Engineer: The target is the formate hydrogenlyase maturation protein HycH: MSEKVVFSQLSRKFIDENDATPAEAQQVVYYSLAIGHHLGVIDCLEAALTCPWDEYLAWIATLEAGSEARRKMEGVPKYGEIVIDINHVPMLANAFDKARAAQTSQQQEWSTMLLSMLHDIHQENAIYLMVRRLRD

The starting binder is a nanobody: QVQLVETGGGLVQAGGSLRLSCATSGFALRYSDTGWYRQAPGKERELVASIRPLRRPKYADSVKGRFTISRDNAKNTISLEMNSLKPDDTAVYYCNIVTFYEFFKENWGQGTQVTVSS

Modelled complex:
Amino acid sequence: MSEKVVFSQLSRKFIDENDATPAEAQQVVYYSLAIGHHLGVIDCLEAALTCPWDEYLAWIATLEAGSEARRKMEGVPKYGEIVIDINHVPMLANAFDKARAAQTSQQQEWSTMLLSMLHDIHQENAIYLMVRRLRD
Amino acid sequence: QVQLVETGGGLVQAGGSLRLSCATSGFALRYSDTGWYRQAPGKERELVASIRPLRRPKYADSVKGRFTISRDNAKNTISLEMNSLKPDDTAVYYCNIVTFYEFFKENWGQGTQVTVSS
Repeated sequence: MSEKVVFSQLSRKFIDENDATPAEAQQVVYYSLAIGHHLGVIDCLEAALTCPWDEYLAWIATLEAGSEARRKMEGVPKYGEIVIDINHVPMLANAFDKARAAQTSQQQEWSTMLLSMLHDIHQENAIYLMVRRLRD
Repeated sequence: QVQLVETGGGLVQAGGSLRLSCATSGFALRYSDTGWYRQAPGKERELVASIRPLRRPKYADSVKGRFTISRDNAKNTISLEMNSLKPDDTAVYYCNIVTFYEFFKENWGQGTQVTVSS
């Protein structure tokens, strides 16, 4: 079965006078923000991280049982999708750093990719992640 | 202990080339955000180029097409190849590494001077 979990990096910031993005790319970014919460548009974006479904579940099971971080990431199996923004960054970063010692090499690589994306949000608070369960 | 040592700076004529190197130790380079920054006298430190895990390199607009950042994880080295240098590139260049341990701890080298004469 080709079920997977896809992490997409998006921004709430509208393009303005200080945006160095070329005009054609700005229009795509604007549509992504305006339509990104509708079905179909996010599926056209390049995923930042993709995990097979069963491997995602095993990965988040390395987080401490009952922790806020584990409950947050279990939102994907529970609700089908979650949003990760600046309010979640300290809690998630600490949790995945703490869990690293118990993770396989593959899980450590995914944790590193997630931590890099959390760093992006830390530096630019308008950035957020959409994490979705998708079927092929 | 995280250690960063920059080398390769110096004086060069406009249009010339330099290669900066940052030797790193005390952590796994492939699991870190890495980059080169520069600071000219009286200016703020600015990003020149960066490499992040599993992502394409990023460059400041002012250096695109002239500078190339690379990373050798086996040698724990981050390099910046600088071509077609201009006097405006004159600055102290710093290697920067963000380890994701300890909540995005930033690590900076001491810097290497690049001077481009006209």

Where is the site?

Analyst: It is mostly helical, covering target residues between V89 and Q123, plus A48 and L49 in a strand. Numbering is sequential along each chain, without an antibody scheme. Every structure and binding outcome here is computed rather than measured. The model cannot place the starting nanobody with confidence.

Engineer: The first trial is A28D in CDR1, with no known contacts for the alanine. What happens?

Analyst: It ranks higher and becomes the reference, the best design so far. D28 makes no consistent contact with the target, so the contacts leave the gain unexplained.

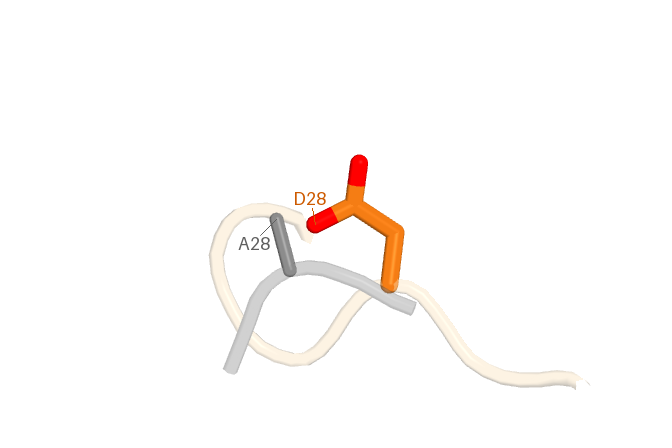
Binder substitution A28D, with the old side chain gray and the new orange; target residues, blue in close-ups, are too distant to appear. These views use one predicted model apiece and draw its polar contacts as dashes; the text counts only contacts that most of the models share.

Engineer: What about D33L/L54F/F103Y? In CDR1, D33 hydrogen-bonds to target H119. In CDR2, L54 rests on target E109 and M113, and in CDR3, F103 lies against target V89, P90 and H122.

Analyst: This is predicted to bind much more tightly, and all three carry forward. L33 only grazes H119, F54 adds T112, and Y103 trades V89 for A93. Elsewhere, binder R55 hydrogen-bonds to the target's A48 backbone, while binder F100 and Y101 meet target H119 and R100, respectively. Broader aromatic packing may help, but no substitution can be credited alone.

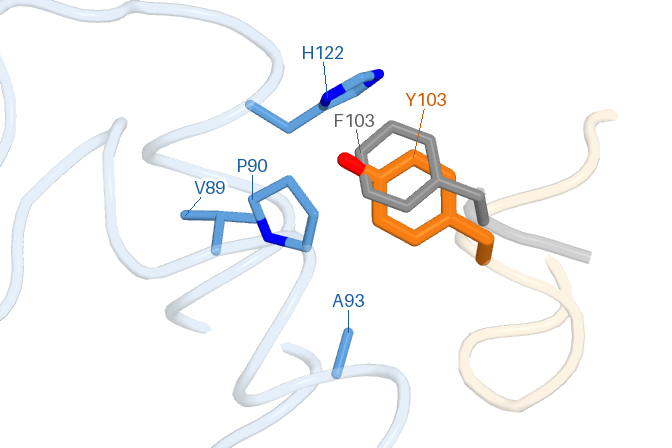
F103Y with target V89, P90, A93 and H122.

Engineer: Next is Y31R/F104L. Y31 in CDR1 touches target R100, Q108 and T112, hydrogen-bonding to Q108. F104 in CDR3 sits among target V89, L118, H119 and H122.

Analyst: The pair ranks far lower, with no reliable pose, so the reference stands. Leucine may underfill the phenylalanine's partly hydrophobic patch, or arginine may be repelled by target R100.

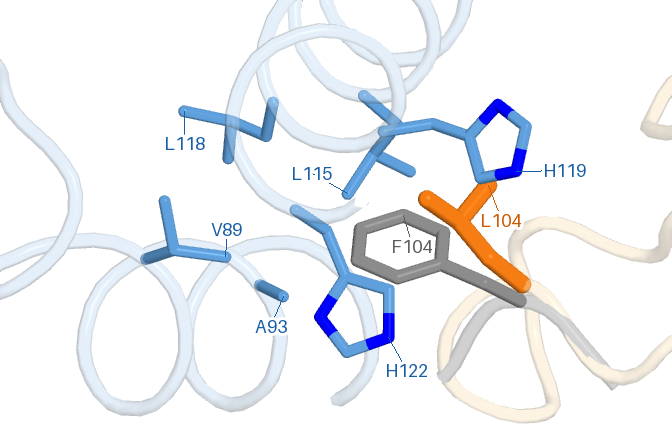
F104L, laid onto the earlier design's pose, with target V89, A93, L115, L118, H119 and H122.

Engineer: And F100Y in CDR3, where the ring lies along target T112, L115, S116 and H119?

Analyst: That is computed to be favorable, and it joins the reference. Tyrosine touches the same residues. Its hydroxyl might suit this partly polar surface, though no new contact accounts for the gain.

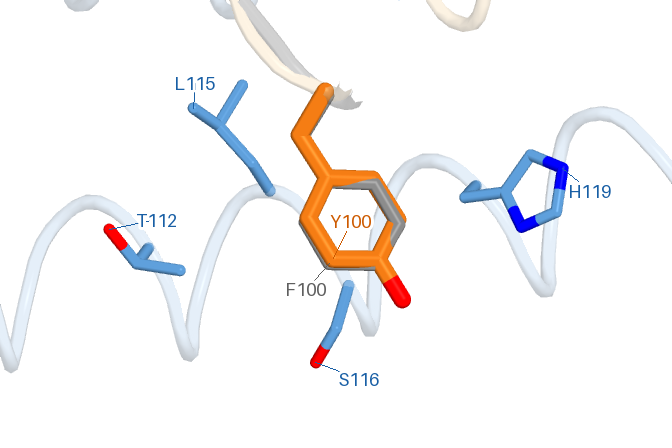
F100Y with target T112, L115, S116 and H119.

Engineer: How does Y100K fare, replacing the tyrosine on that same stretch?

Analyst: By the model, it is far less likely to bind, and the pose becomes uncertain. Y100 stays. A flexible, charged lysine probably cannot replace the flat face that phenylalanine and tyrosine both offer the helix.

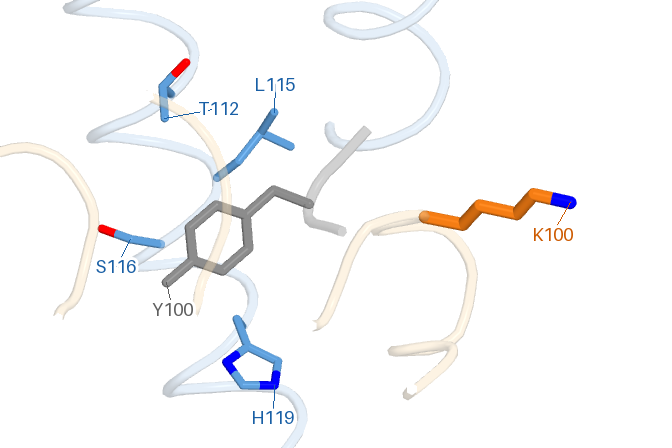
Y100K, laid onto the earlier design's pose, with target T112, L115, S116 and H119.

Engineer: Binder Y103 contacts target P90, A93 and H122. What does Y103W do?

Analyst: It is predicted to destabilize the complex sharply and is dropped. Tryptophan keeps P90 and reaches N94, but leaves A93 and H122. Its double ring seems too bulky to sit where phenylalanine or tyrosine does.

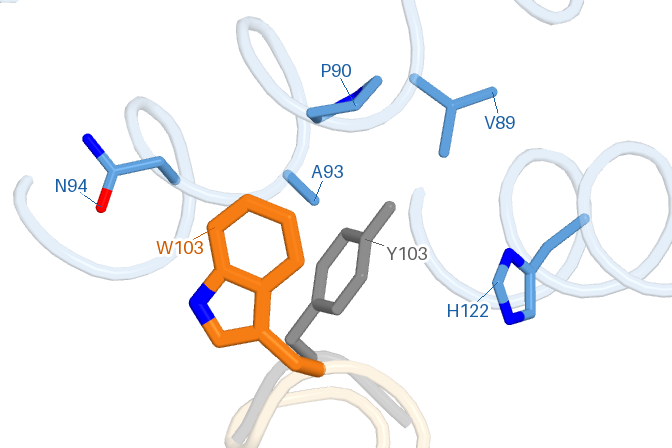
Y103W with target V89, P90, A93, N94 and H122.

Engineer: Consider F54Y/Y100H/Y101F. F54 covers target E109, T112 and M113, and Y100 covers T112, L115, S116 and H119. Y101 in CDR3 leans on target D97, R100 and L115 and hydrogen-bonds to T112.

Analyst: The combination ranks far below the reference, which stays. Y54 loses M113, H100 keeps only L115 and S116, and F101, lacking the hydroxyl, keeps only D97. Binder R52 gains a hydrogen bond to target S116 and binder Y103 reaches V89, apparently without making up for the thinner packing. The blame cannot be divided.

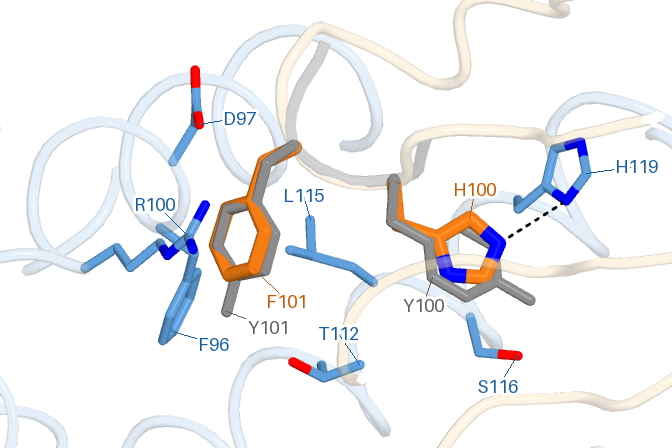
Y101F and Y100H with target F96, D97, R100, T112, L115, S116 and H119.

Engineer: In the current reference, binder D28 forms a salt bridge with target R100. What about D28E?

Analyst: The ranking is essentially unchanged, so D28 remains. Glutamate makes the same bridge, suggesting that either acid can reach the arginine.

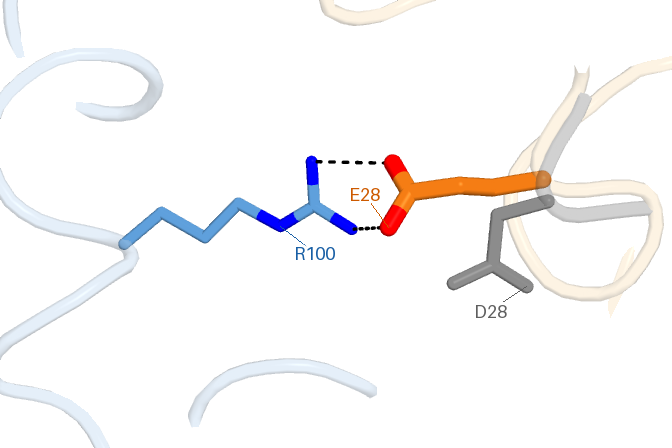
D28E with target R100.

Engineer: Then L33I/F104L? L33 only brushes target H119, while F104 nestles against V89, L118, H119 and H122.

Analyst: Predicted binding is much weaker, no dependable pose emerges, and neither is kept. F104L has now appeared in separate steep drops, which casts suspicion on losing the ring. Still, isoleucine's branching near the backbone could also disturb CDR1.

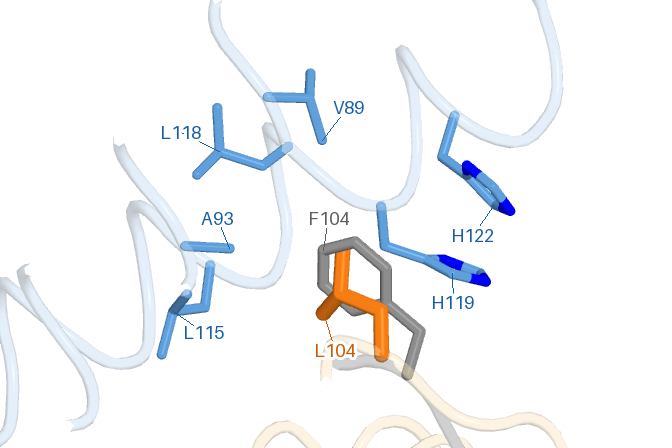
F104L with target V89, A93, L115, L118, H119 and H122.

Engineer: Take F54W/Y100R/Y101R. F54 sits on target E109, T112 and M113, and the tyrosines span the surface from D97 to H119, with Y101 hydrogen-bonded to T112.

Analyst: The model finds this strongly unfavorable and cannot settle on a placement, so the reference holds. Arginine at binder position 100 may share lysine's problem, arginine at 101 would bring positive charge near target R100, and tryptophan may crowd position 54. Any could contribute.

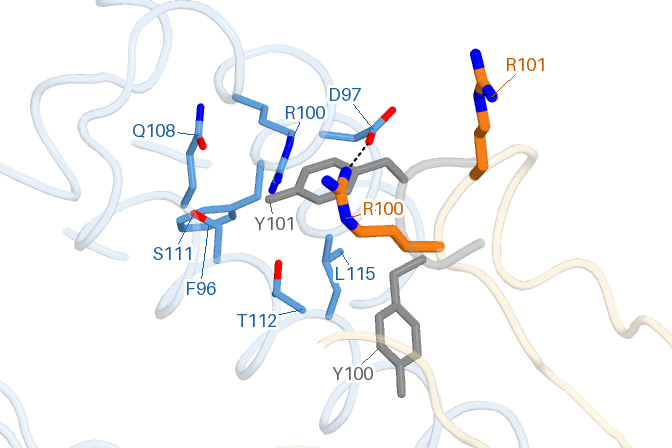
Y100R and Y101R with target F96, D97, R100, Q108, S111, T112 and L115.

Engineer: What comes of Y31I/R52K? Y31 now touches just target T112, and R52 in CDR2 makes a salt bridge with target D120.

Analyst: Together they are predicted to stabilize the complex, and both enter the reference. I31 still meets T112 and K52 keeps the D120 bridge. Binder Y101 gains packing against T112 and a hydrogen bond to its backbone, while binder D28 loses its bridge to target R100. Perhaps a smaller residue at 31 lets Y101 settle closer, though the effects are not separated.

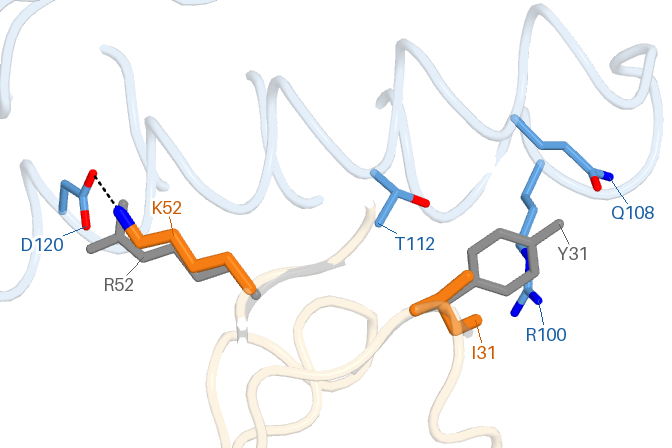
Y31I and R52K with target R100, Q108, T112 and D120.

Engineer: And I31V/Y101H? I31 rests on target T112. Y101 contacts target D97, R100, T112 and L115, hydrogen-bonding to both the side chain and backbone of T112.

Analyst: That ranks lower and is set aside. V31 retains T112. H101 still lies against D97, R100 and L115 and hydrogen-bonds to the first two, but loses T112 entirely. Histidine's shorter reach is a plausible cause, although valine may contribute.

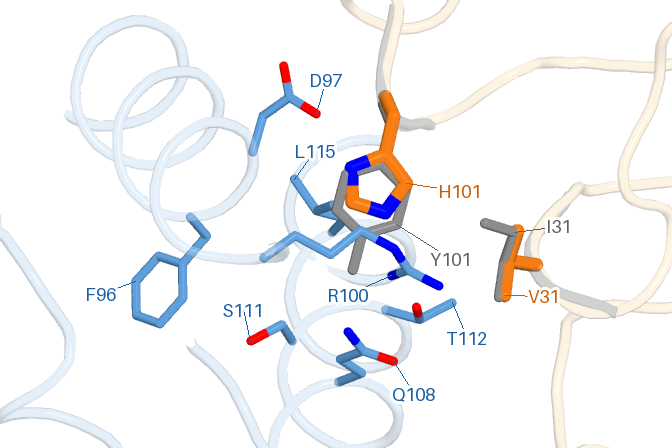
Y101H and I31V with target F96, D97, R100, Q108, S111, T112 and L115.

Engineer: What if I31P alone replaces the isoleucine against target T112?

Analyst: The prediction hardly moves, and I31 stays. Proline only skims target R100 and T112. Binder Y101 loses its T112 packing and backbone hydrogen bond, while D28 regains its salt bridge. These shifts may offset each other.

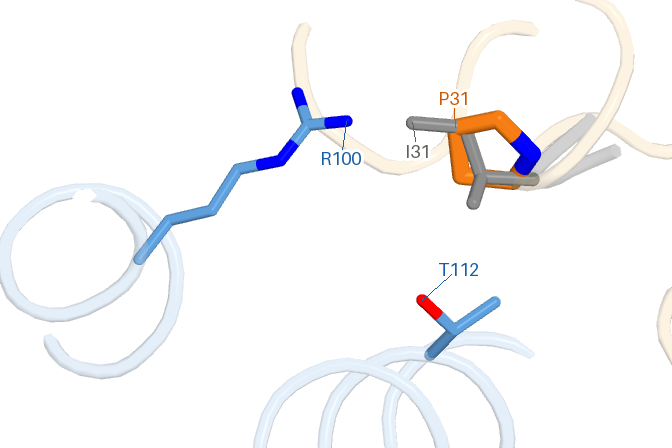
I31P with target R100 and T112.

Engineer: Now D28E/Y100R/F104L. D28 is in faint contact with target R100, binder Y100 lies on L115, S116 and H119, and F104 on V89, L118, H119 and H122.

Analyst: This variant is much less likely to bind, by the model, and has no trustworthy pose. The reference is unchanged. Since D28E alone is neutral in an earlier design, removing the rings around target H119 is the likelier cause.

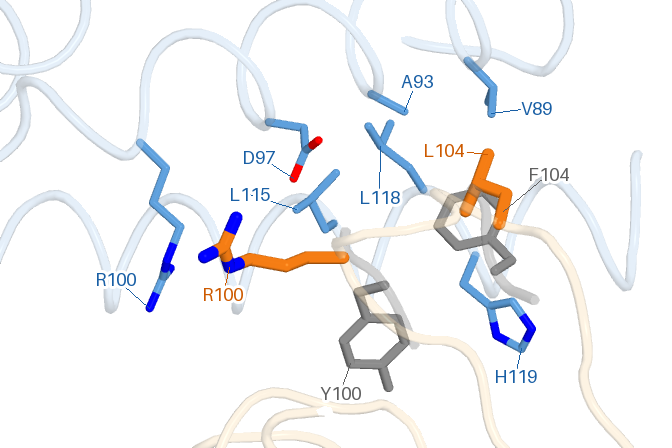
F104L and Y100R with target V89, A93, D97, R100, L115, L118 and H119.

Engineer: How about F54H/Y101E? F54 lies over target E109, T112 and M113, and Y101 has its hydrogen bonds to T112 and its packing from D97 to L115.

Analyst: It is predicted to bind far more weakly, without a credible pose, and is discarded. Glutamate removes a ring and may be repelled by target D97, while histidine offers M113 a smaller, more polar partner. Either could matter.

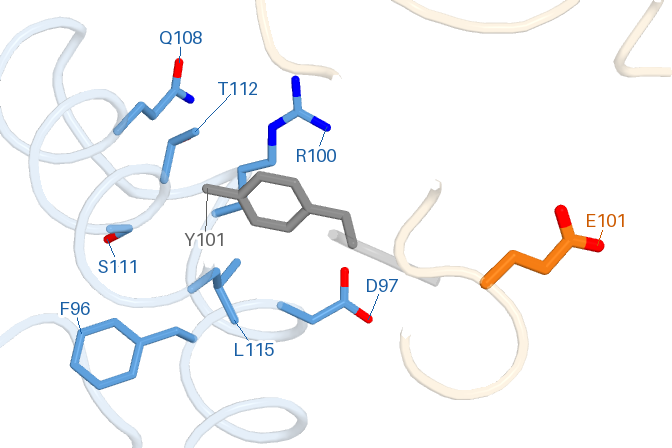
Y101E, laid onto the earlier design's pose, with target F96, D97, R100, Q108, S111, T112 and L115.

Engineer: And I31W/P53H, where I31 and the CDR2 residue P53 both touch target T112?

Analyst: The ranking falls steeply, so neither is adopted. W31 contacts target R100 and T112, but H53 has no stable partner. Binder Y101 loses its T112 packing and backbone hydrogen bond, yet that also happens with the neutral I31P. Tryptophan's bulk or the loss of proline's rigidity may therefore matter more.

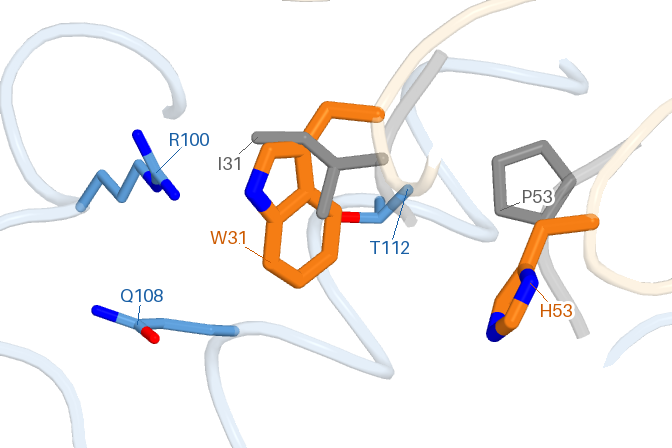
I31W and P53H with target R100, Q108 and T112.

Engineer: Which design is best overall?

Analyst: The one carrying A28D/Y31I/D33L/R52K/L54F/F100Y/F103Y. It ranks far above the start, and its modelled interface is confident. Its sequence is: QVQLVETGGGLVQAGGSLRLSCATSGFDLRISLTGWYRQAPGKERELVASIKPFRRPKYADSVKGRFTISRDNAKNTISLEMNSLKPDDTAVYYCNIVTYYEYFKENWGQGTQVTVSS

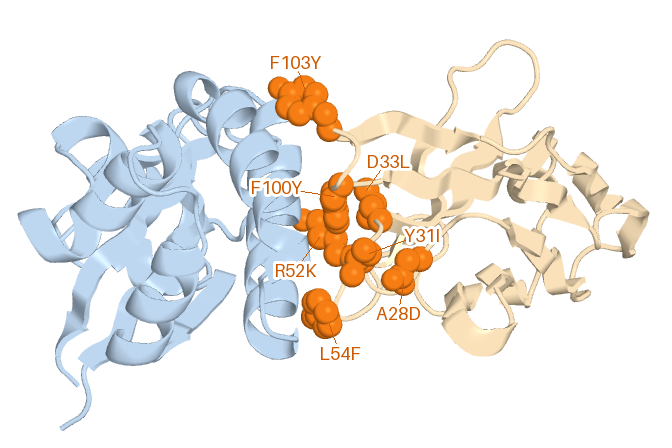
The final complex, target pale blue and binder pale orange, with side chains that differ from the start as orange spheres.

Engineer: So what does this target want from a binder?

Analyst: The predictions favor an aromatic CDR3 spread across the helices. Binder Y100 covers target L115, S116 and H119, with V98 also on H119. Y101 packs between target D97, R100 and L115 and hydrogen-bonds to T112. Y103 covers P90, A93 and H122, and F104 lies against V89, L118, H119 and H122.

In CDR2, they favor F54 over target M113, P53 against T112, a positive side chain at 52 facing D120, and R55 bonding to the A48 backbone. CDR1 looks more tolerant, accepting either acid at 28 and isoleucine or proline at 31.

The clearest things to avoid are lysine at binder position 100 and tryptophan at 103, each computed to be very unfavorable alone. Leucine at 104, arginine at 100, and replacements for Y101 or F54 also look risky, though that evidence comes only from combined substitutions.